# Reading the interface of a nanobody against a YgiT-type zinc finger

Target, a YgiT-type zinc finger protein: MGRGFVEEEIMRCLICKRGSTEPGTTTVTLERDGLIMVIKGVPAQVCENCAEAYVDEKVASELLTSAEAAAKSGAKVEIREYVTA

Starting nanobody, numbered sequentially along the chain: QVQLVESGGGLVQAGGSLRLSCAASGFTRLNSITAWFRRAPGKEREFVAAIRLLSGRTYYTDSVKGRFTISRDHAKNTVSLQMNSLRPEDTAVYYCARSVGGYYYDLEEEYVYWGQGTRVTVSA

The two are predicted to dock like this:
Amino acid sequence: MGRGFVEEEIMRCLICKRGSTEPGTTTVTLERDGLIMVIKGVPAQVCENCAEAYVDEKVASELLTSAEAAAKSGAKVEIREYVTA
Amino acid sequence: QVQLVESGGGLVQAGGSLRLSCAASGFTRLNSITAWFRRAPGKEREFVAAIRLLSGRTYYTDSVKGRFTISRDHAKNTVSLQMNSLRPEDTAVYYCARSVGGYYYDLEEEYVYWGQGTRVTVSA
């Protein structure tokens, strides 16, 4: 296939409608069943104008699965770095 | 950007059950909403149920409360609609939709991405 994530994932920002997105990272804050989890360094397409972030659905699934596991184990506050594979 | 594919429609007798699924791929805002809408023959498309991606909070139109359950499987990245105690009035094409905004879960205008629809027929 050879499709580059950078060029083919560039899009017009759906929020500000002025900027285009670029590969970058974002900090995600999740709340789940009394847990507050902050995950830094999450891969995303980030708008050059307003900084709105768009996350691949598979990455979103990873974050949500992680948050549910942490909440189930009784955690209340966690700060993590996104783990790249 | 977001692609949605529905499945699980079919023919079922009144009082029966059916489970619809919606698979999503692409890039999304974490503060997005996934919803099911339906269109009965000759009628306008109407809101059925929604779930917020980030919080998991759910919402239902009054006519389906207690009978339908919307849920998300994080590992499979699918949103499902479990439909129990089906009535002939539930006959419709069901559409999965994903919002860009995160405020109005029941307004069709909030939803930018739509699946092709899956037909549900409930016989008397």

All structures and binding effects described here are predicted by computation, not measured in a laboratory.

## 1. F27L

The F27L replacement seems to do nothing to predicted binding. In the binder's CDR1, F27 rests against target E9, Q45, Y54, V55 and D56. Leucine keeps all but E9, while binder Y113 loses touch with target L14. A smaller hydrophobic side chain apparently serves as well as the ring. The starting design remains the reference, the best design so far.

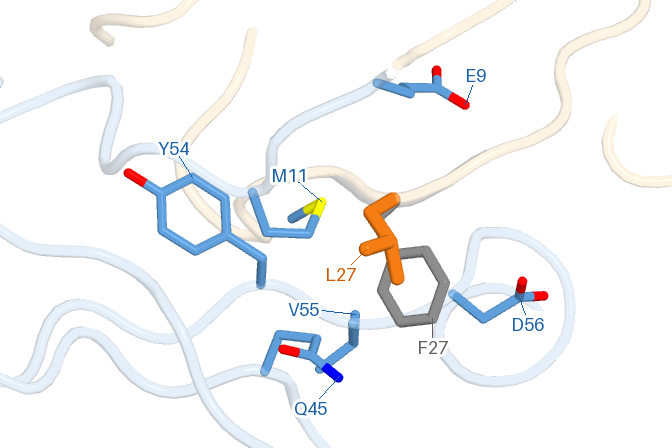
F27L beside target E9, Q45, Y54, V55 and D56, with the old side chain gray, the new one orange and target residues blue. Throughout, dashed lines are the polar contacts of just the one model drawn; the text follows the consensus of the predictions, so the two can differ.

## 2. T28R+L54Q

Predicted binding after T28R+L54Q is worse than that of the reference. T28 in CDR1 makes a backbone hydrogen bond with target V55 and touches E57, while L54 in CDR2 lies against target L30 and bonds through its backbone to R32. The variant cannot be placed reliably on the target, and neither replacement can be blamed alone.

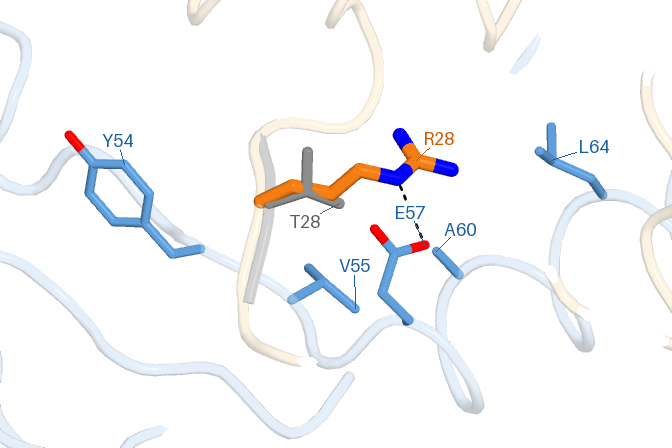
T28R near target V55, E57 and A60.

## 3. R29N

With R29N, binding is expected to decrease relative to the reference. R29 in CDR1 lies along target I15 and Y54 and forms a salt bridge with E52. The shorter, uncharged asparagine plausibly gives up useful contacts, although its position is too uncertain to confirm this.

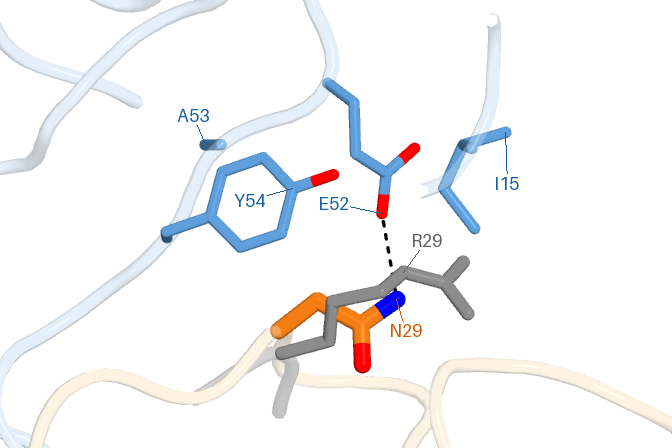
R29N near target I15, E52 and Y54.

## 4. F27M

If you make F27M, predicted binding stays put, and so does the reference. Like leucine, methionine retains target Q45, Y54, V55 and D56 and lets go of E9. This suggests that the patch accepts hydrophobic side chains of several shapes.

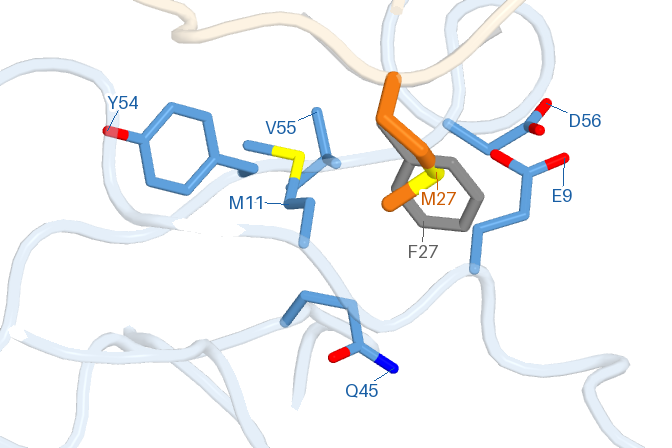
F27M beside target E9, Q45, Y54 and D56.

## 5. L53Y+R98T

As far as predicted binding goes, L53Y+R98T is strongly detrimental. L53 in CDR2 touches target L64, and R98 in CDR3 forms a salt bridge with target E57. Removing that charge pair could be costly, as could fitting in a tyrosine. With both replaced and no dependable model of the complex, the cause stays open.

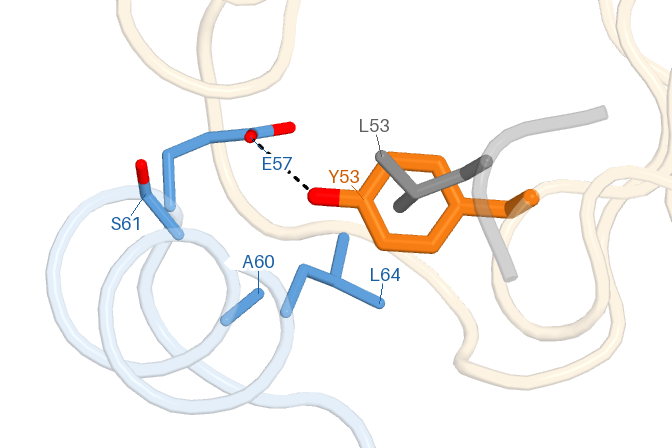
L53Y facing target E57, A60, S61 and L64.

## 6. L30M

The L30M replacement seems to help predicted binding. At this CDR1 position, leucine and methionine both contact the hydrophobic target residues V28, V55 and A60, so the partners alone do not explain the gain. The flexible, unbranched methionine may fit among them more comfortably. This variant becomes the reference.

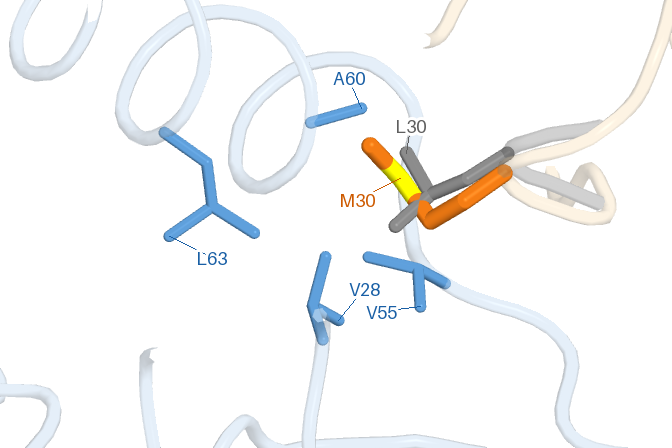
L30M among target V28, V55, A60 and L63.

## 7. G26K+R98G

Modelled binding after G26K+R98G is far worse than that of the reference. Both original residues engage target E57, G26 in CDR1 through a backbone hydrogen bond and R98 through its salt bridge. Lysine might strain a backbone shape suited to glycine, and glycine cannot supply arginine's charge. No trustworthy bound arrangement emerges to check either idea.

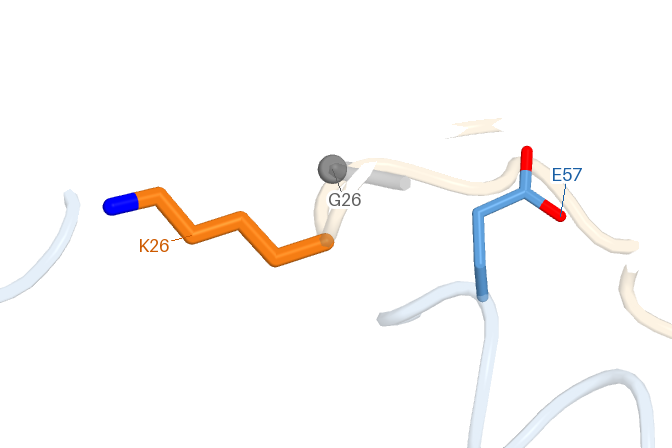
G26K near target E57, with the variant laid onto the earlier design's pose.

## 8. R29P

Once R29P is introduced, binding is expected to fall sharply relative to the reference. Proline keeps only target Y54, giving up I15 and the salt bridge with E52. Those losses probably matter in this version of the binder, and a new contact between framework R72 and target L64 does not compensate.

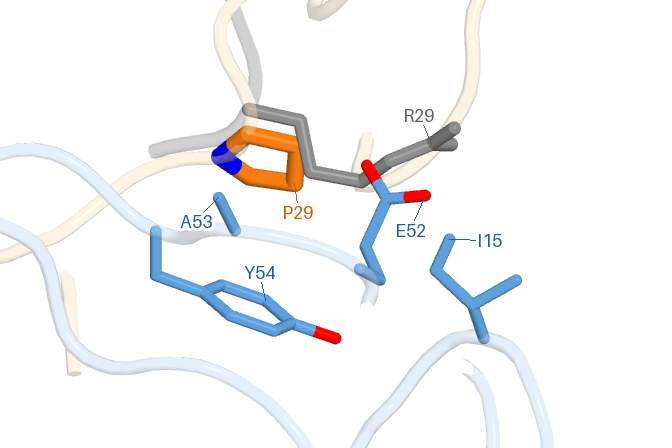
R29P near target I15, E52 and Y54.

## 9. F27L

If you make F27L in the binder that now carries M30, computed binding stays level. Here phenylalanine touches target Q45, Y54, V55 and D56, and leucine adds E9. Neither gaining nor losing that contact has shifted the outcome, so it appears to count for little. The reference keeps F27.

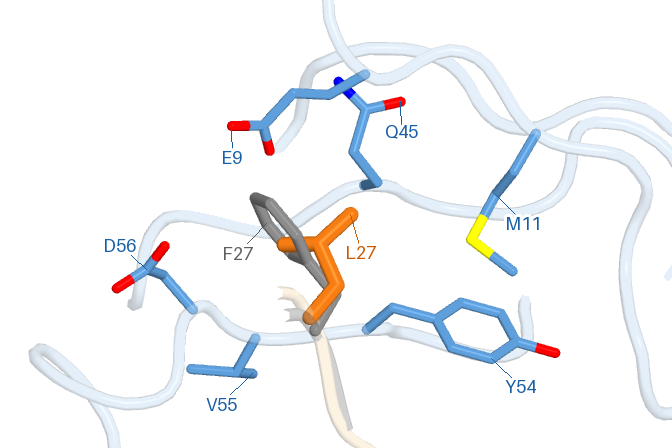
F27L beside target E9, Q45, Y54 and D56.

## 10. T28Y+L54F

For predicted binding, T28Y+L54F is highly detrimental. Binder Y28 keeps threonine's contacts and adds target A60. Binder F54 keeps leucine's, reaches target V28, A60 and L64, and gains a backbone hydrogen bond with E31.

Meanwhile, binder M30 leaves target V55 and A60 and meets T29, and binder S55 loses its bond to target R32. The two rings may crowd methionine out of its site, which would make their added contacts a poor trade. Their separate effects are unknown.

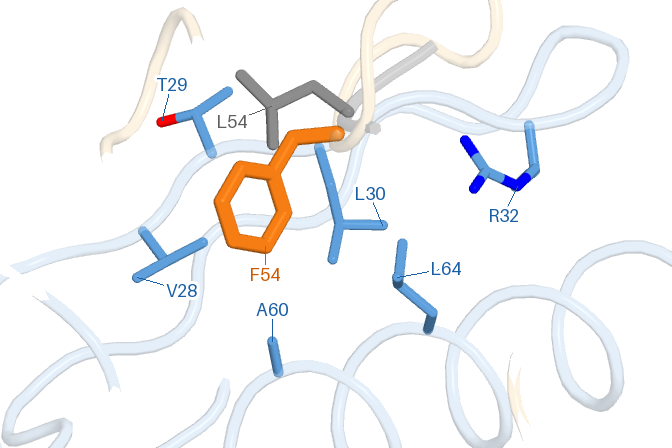
L54F among target V28, L30, R32, A60 and L64.

## 11. R29H

The R29H replacement seems to hurt modelled binding. Histidine still lies against target I15 and Y54, but offers E52 a hydrogen bond in place of a salt bridge. In this reference, a short, mostly neutral ring is apparently a poorer partner for the glutamate than arginine is.

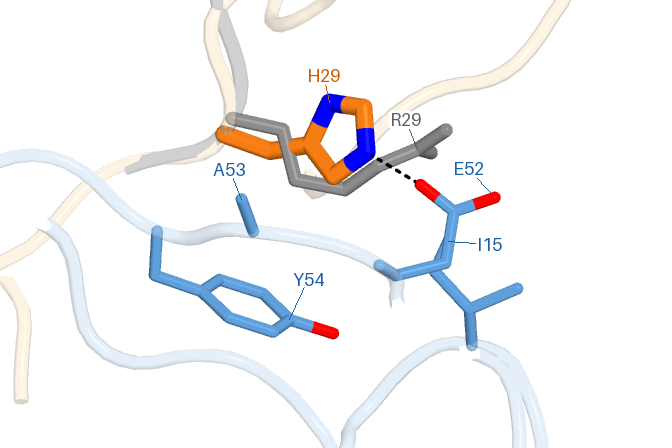
R29H near target I15, E52 and Y54.

## 12. M30I

Predicted binding after M30I is far worse than that of the reference. Isoleucine holds on to target V28 and A60 but loses V55. It is shorter than methionine and branches next to the backbone, which suggests that this site needs reach and shape as well as hydrophobicity.

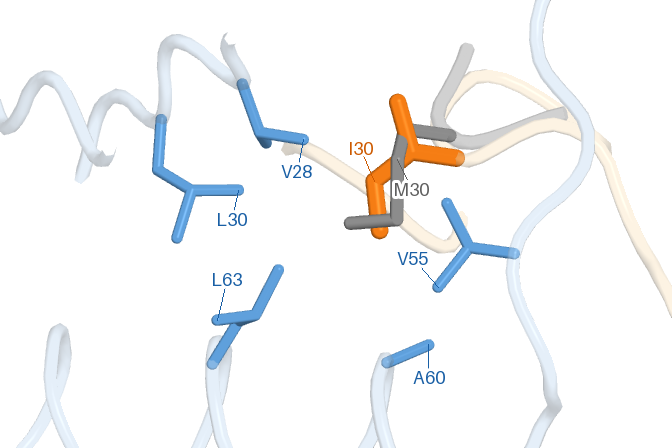
M30I among target V28, V55, A60 and L63.

## 13. L53R

With L53R, binding is expected to increase relative to the reference. Arginine preserves leucine's contact with target L64 and its backbone hydrogen bond to R32, and adds a salt bridge with E57. The likely advantage is that its hydrocarbon stem covers a nonpolar part of the target helix while its tip meets an acidic one.

The neighbors adjust too. Binder L54 trades contact with target L30 for a backbone bond with E31, and binder R72 gains target L64 and T65. Binder S55 and H74 lose backbone bonds to target R32 and S61, respectively. The new reference carries L30M+L53R.

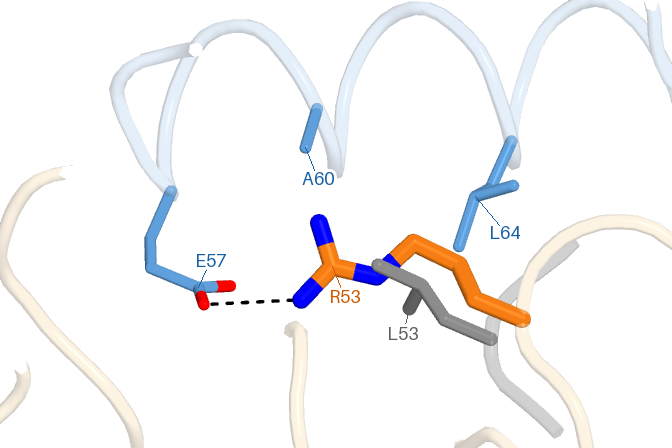
L53R facing target E57, A60 and L64.

## 14. R29P

If you make R29P in this reference, predicted binding holds steady. Proline touches target E52 and Y54 but loses I15 and the salt bridge. In CDR3, V100 picks up target I15 and Y113 picks up L14, while binder Q1 and T28 lose contact with target M11 and E57, respectively.

The same replacement is very costly in variant 8, so R53 may anchor the complex well enough to reduce its dependence on R29. The reference keeps R29.

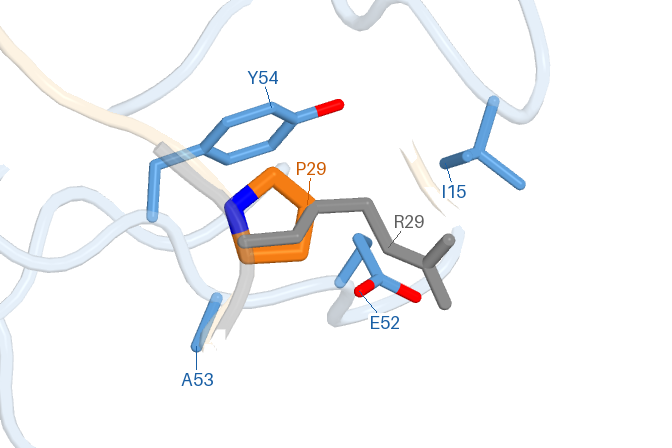
R29P beside target I15, E52, A53 and Y54.

## 15. G56T+V100Y

As far as computed binding goes, G56T+V100Y is severely detrimental. G56 in CDR2 only grazes target E31 and R32, whereas threonine presses against R32. In CDR3, tyrosine largely loses valine's contact with target L14. Binder R72 also loses its hydrogen bond to target T65 and a salt bridge with E68, although framework H74 and N77 gain bonds to target E68 and S61. Either replacement could be responsible.

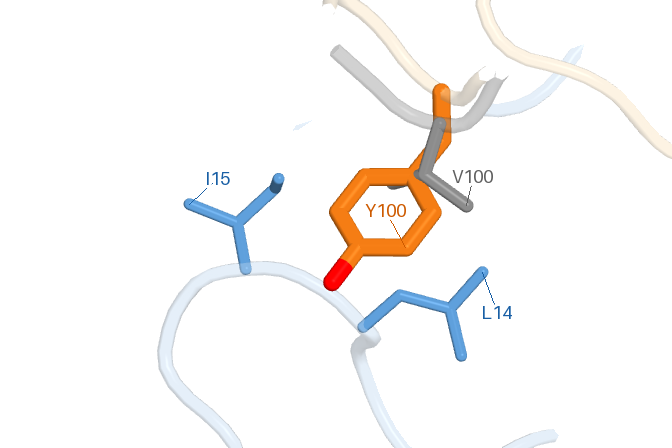
V100Y near target L14 and I15.

## 16. M30L

The M30L reversal seems to hurt predicted binding. Target V28, V55 and A60 remain in contact, and the only loss is between binder Q1 and target M11. The contacts again explain little, but methionine is now preferred over leucine both with and without R53.

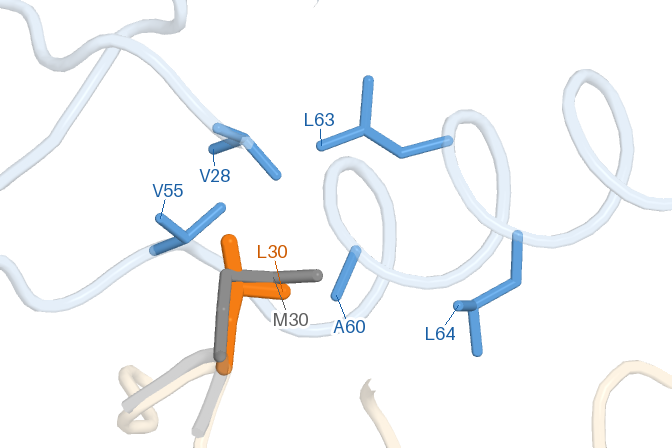
M30L among target V28, V55, A60 and L63.

## 17. G56H

Binding after G56H is predicted to be far worse than that of the reference. Histidine leans on target R32, which glycine scarcely reaches, and binder R72 again loses its bonds to target T65 and E68. This time position 56 is altered alone. A side chain here may shift the binder enough to disturb its hold on the target helix.

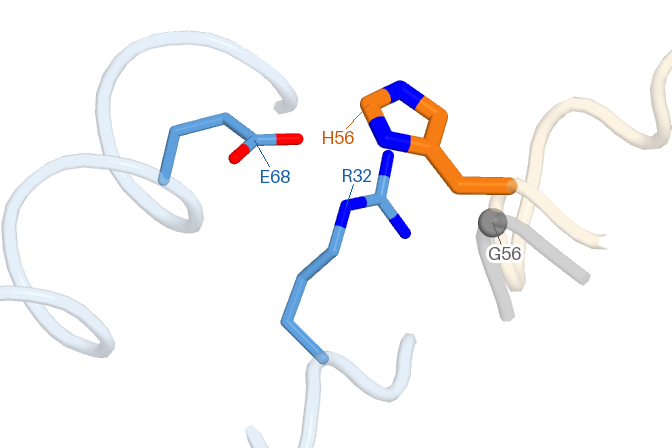
G56H near target R32 and E68.

## 18. R53S

Once R53S is made, binding is expected to decrease relative to the reference. Serine retains the backbone bond to target R32 but reaches neither E57 nor L64. Binder M30 picks up target L64 without making good the loss, which supports the inference that arginine's length and charge are useful here.

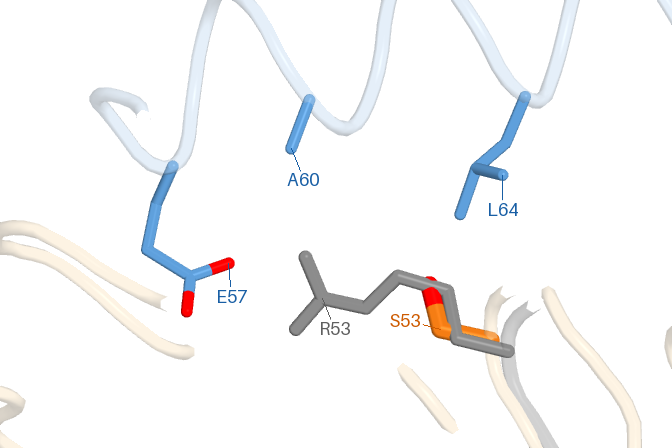
R53S facing target E57, A60 and L64.

## 19. F27L+Y104N

If you make F27L+Y104N, predicted binding goes up. Binder L27 keeps target Q45, Y54 and D56, releases V55 and adds E9 and M11, while binder M30 gains target L63. Position 104 in CDR3 makes no lasting target contact as either residue.

F27L alone is neutral in earlier references and Y104N is never tested alone, so the credit belongs to the pair. Both are carried forward.

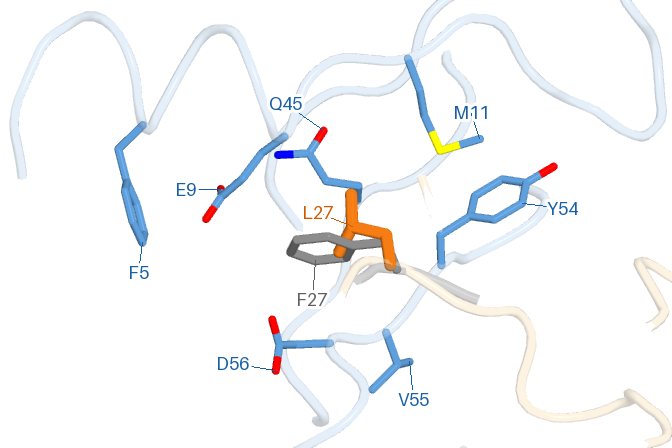
F27L among target E9, M11, Q45, Y54 and D56.

## The best design and what the target favors

Variant 19 is the best overall. It carries F27L+L30M+L53R+Y104N and is predicted to bind far better than the starting nanobody, with a confidently modelled interface.

Final sequence: QVQLVESGGGLVQAGGSLRLSCAASGLTRMNSITAWFRRAPGKEREFVAAIRRLSGRTYYTDSVKGRFTISRDHAKNTVSLQMNSLRPEDTAVYYCARSVGGYNYDLEEEYVYWGQGTRVTVSA

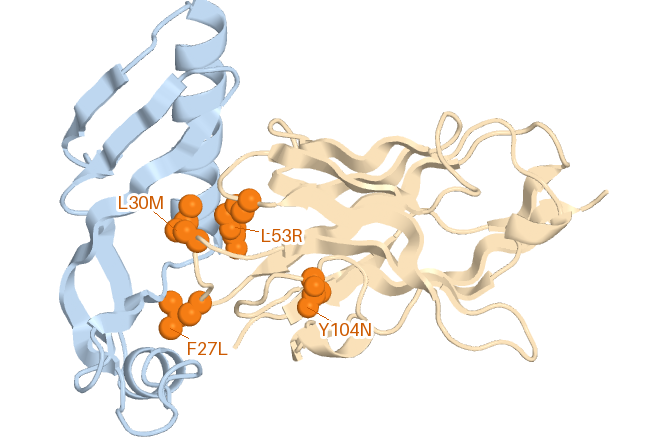
The whole final complex, with the target pale blue, the binder pale orange and side chains that differ from the start as orange spheres.

The predictions favor a CDR1 that bonds to target E57 and V55 through the backbones of G26 and T28, and that places methionine at position 30 among target V28, V55, A60 and L63. Leucine is poorer there and isoleucine much poorer. Binder position 27 accepts phenylalanine, leucine or methionine. At position 29, arginine facing target E52 is the dependable choice, although proline is tolerated once R53 is present.

Along the target's helical face, they favor long, positively charged side chains: binder R53 and R98 pair with target E57, and framework R72 reaches target T65 and E68.

They also favor keeping glycine at binder position 56 and avoiding larger residues at 28 and 54 together. Variants that replace R98 or V100 fare badly, though each carries a second replacement, so keeping those two is a precaution rather than a demonstrated need.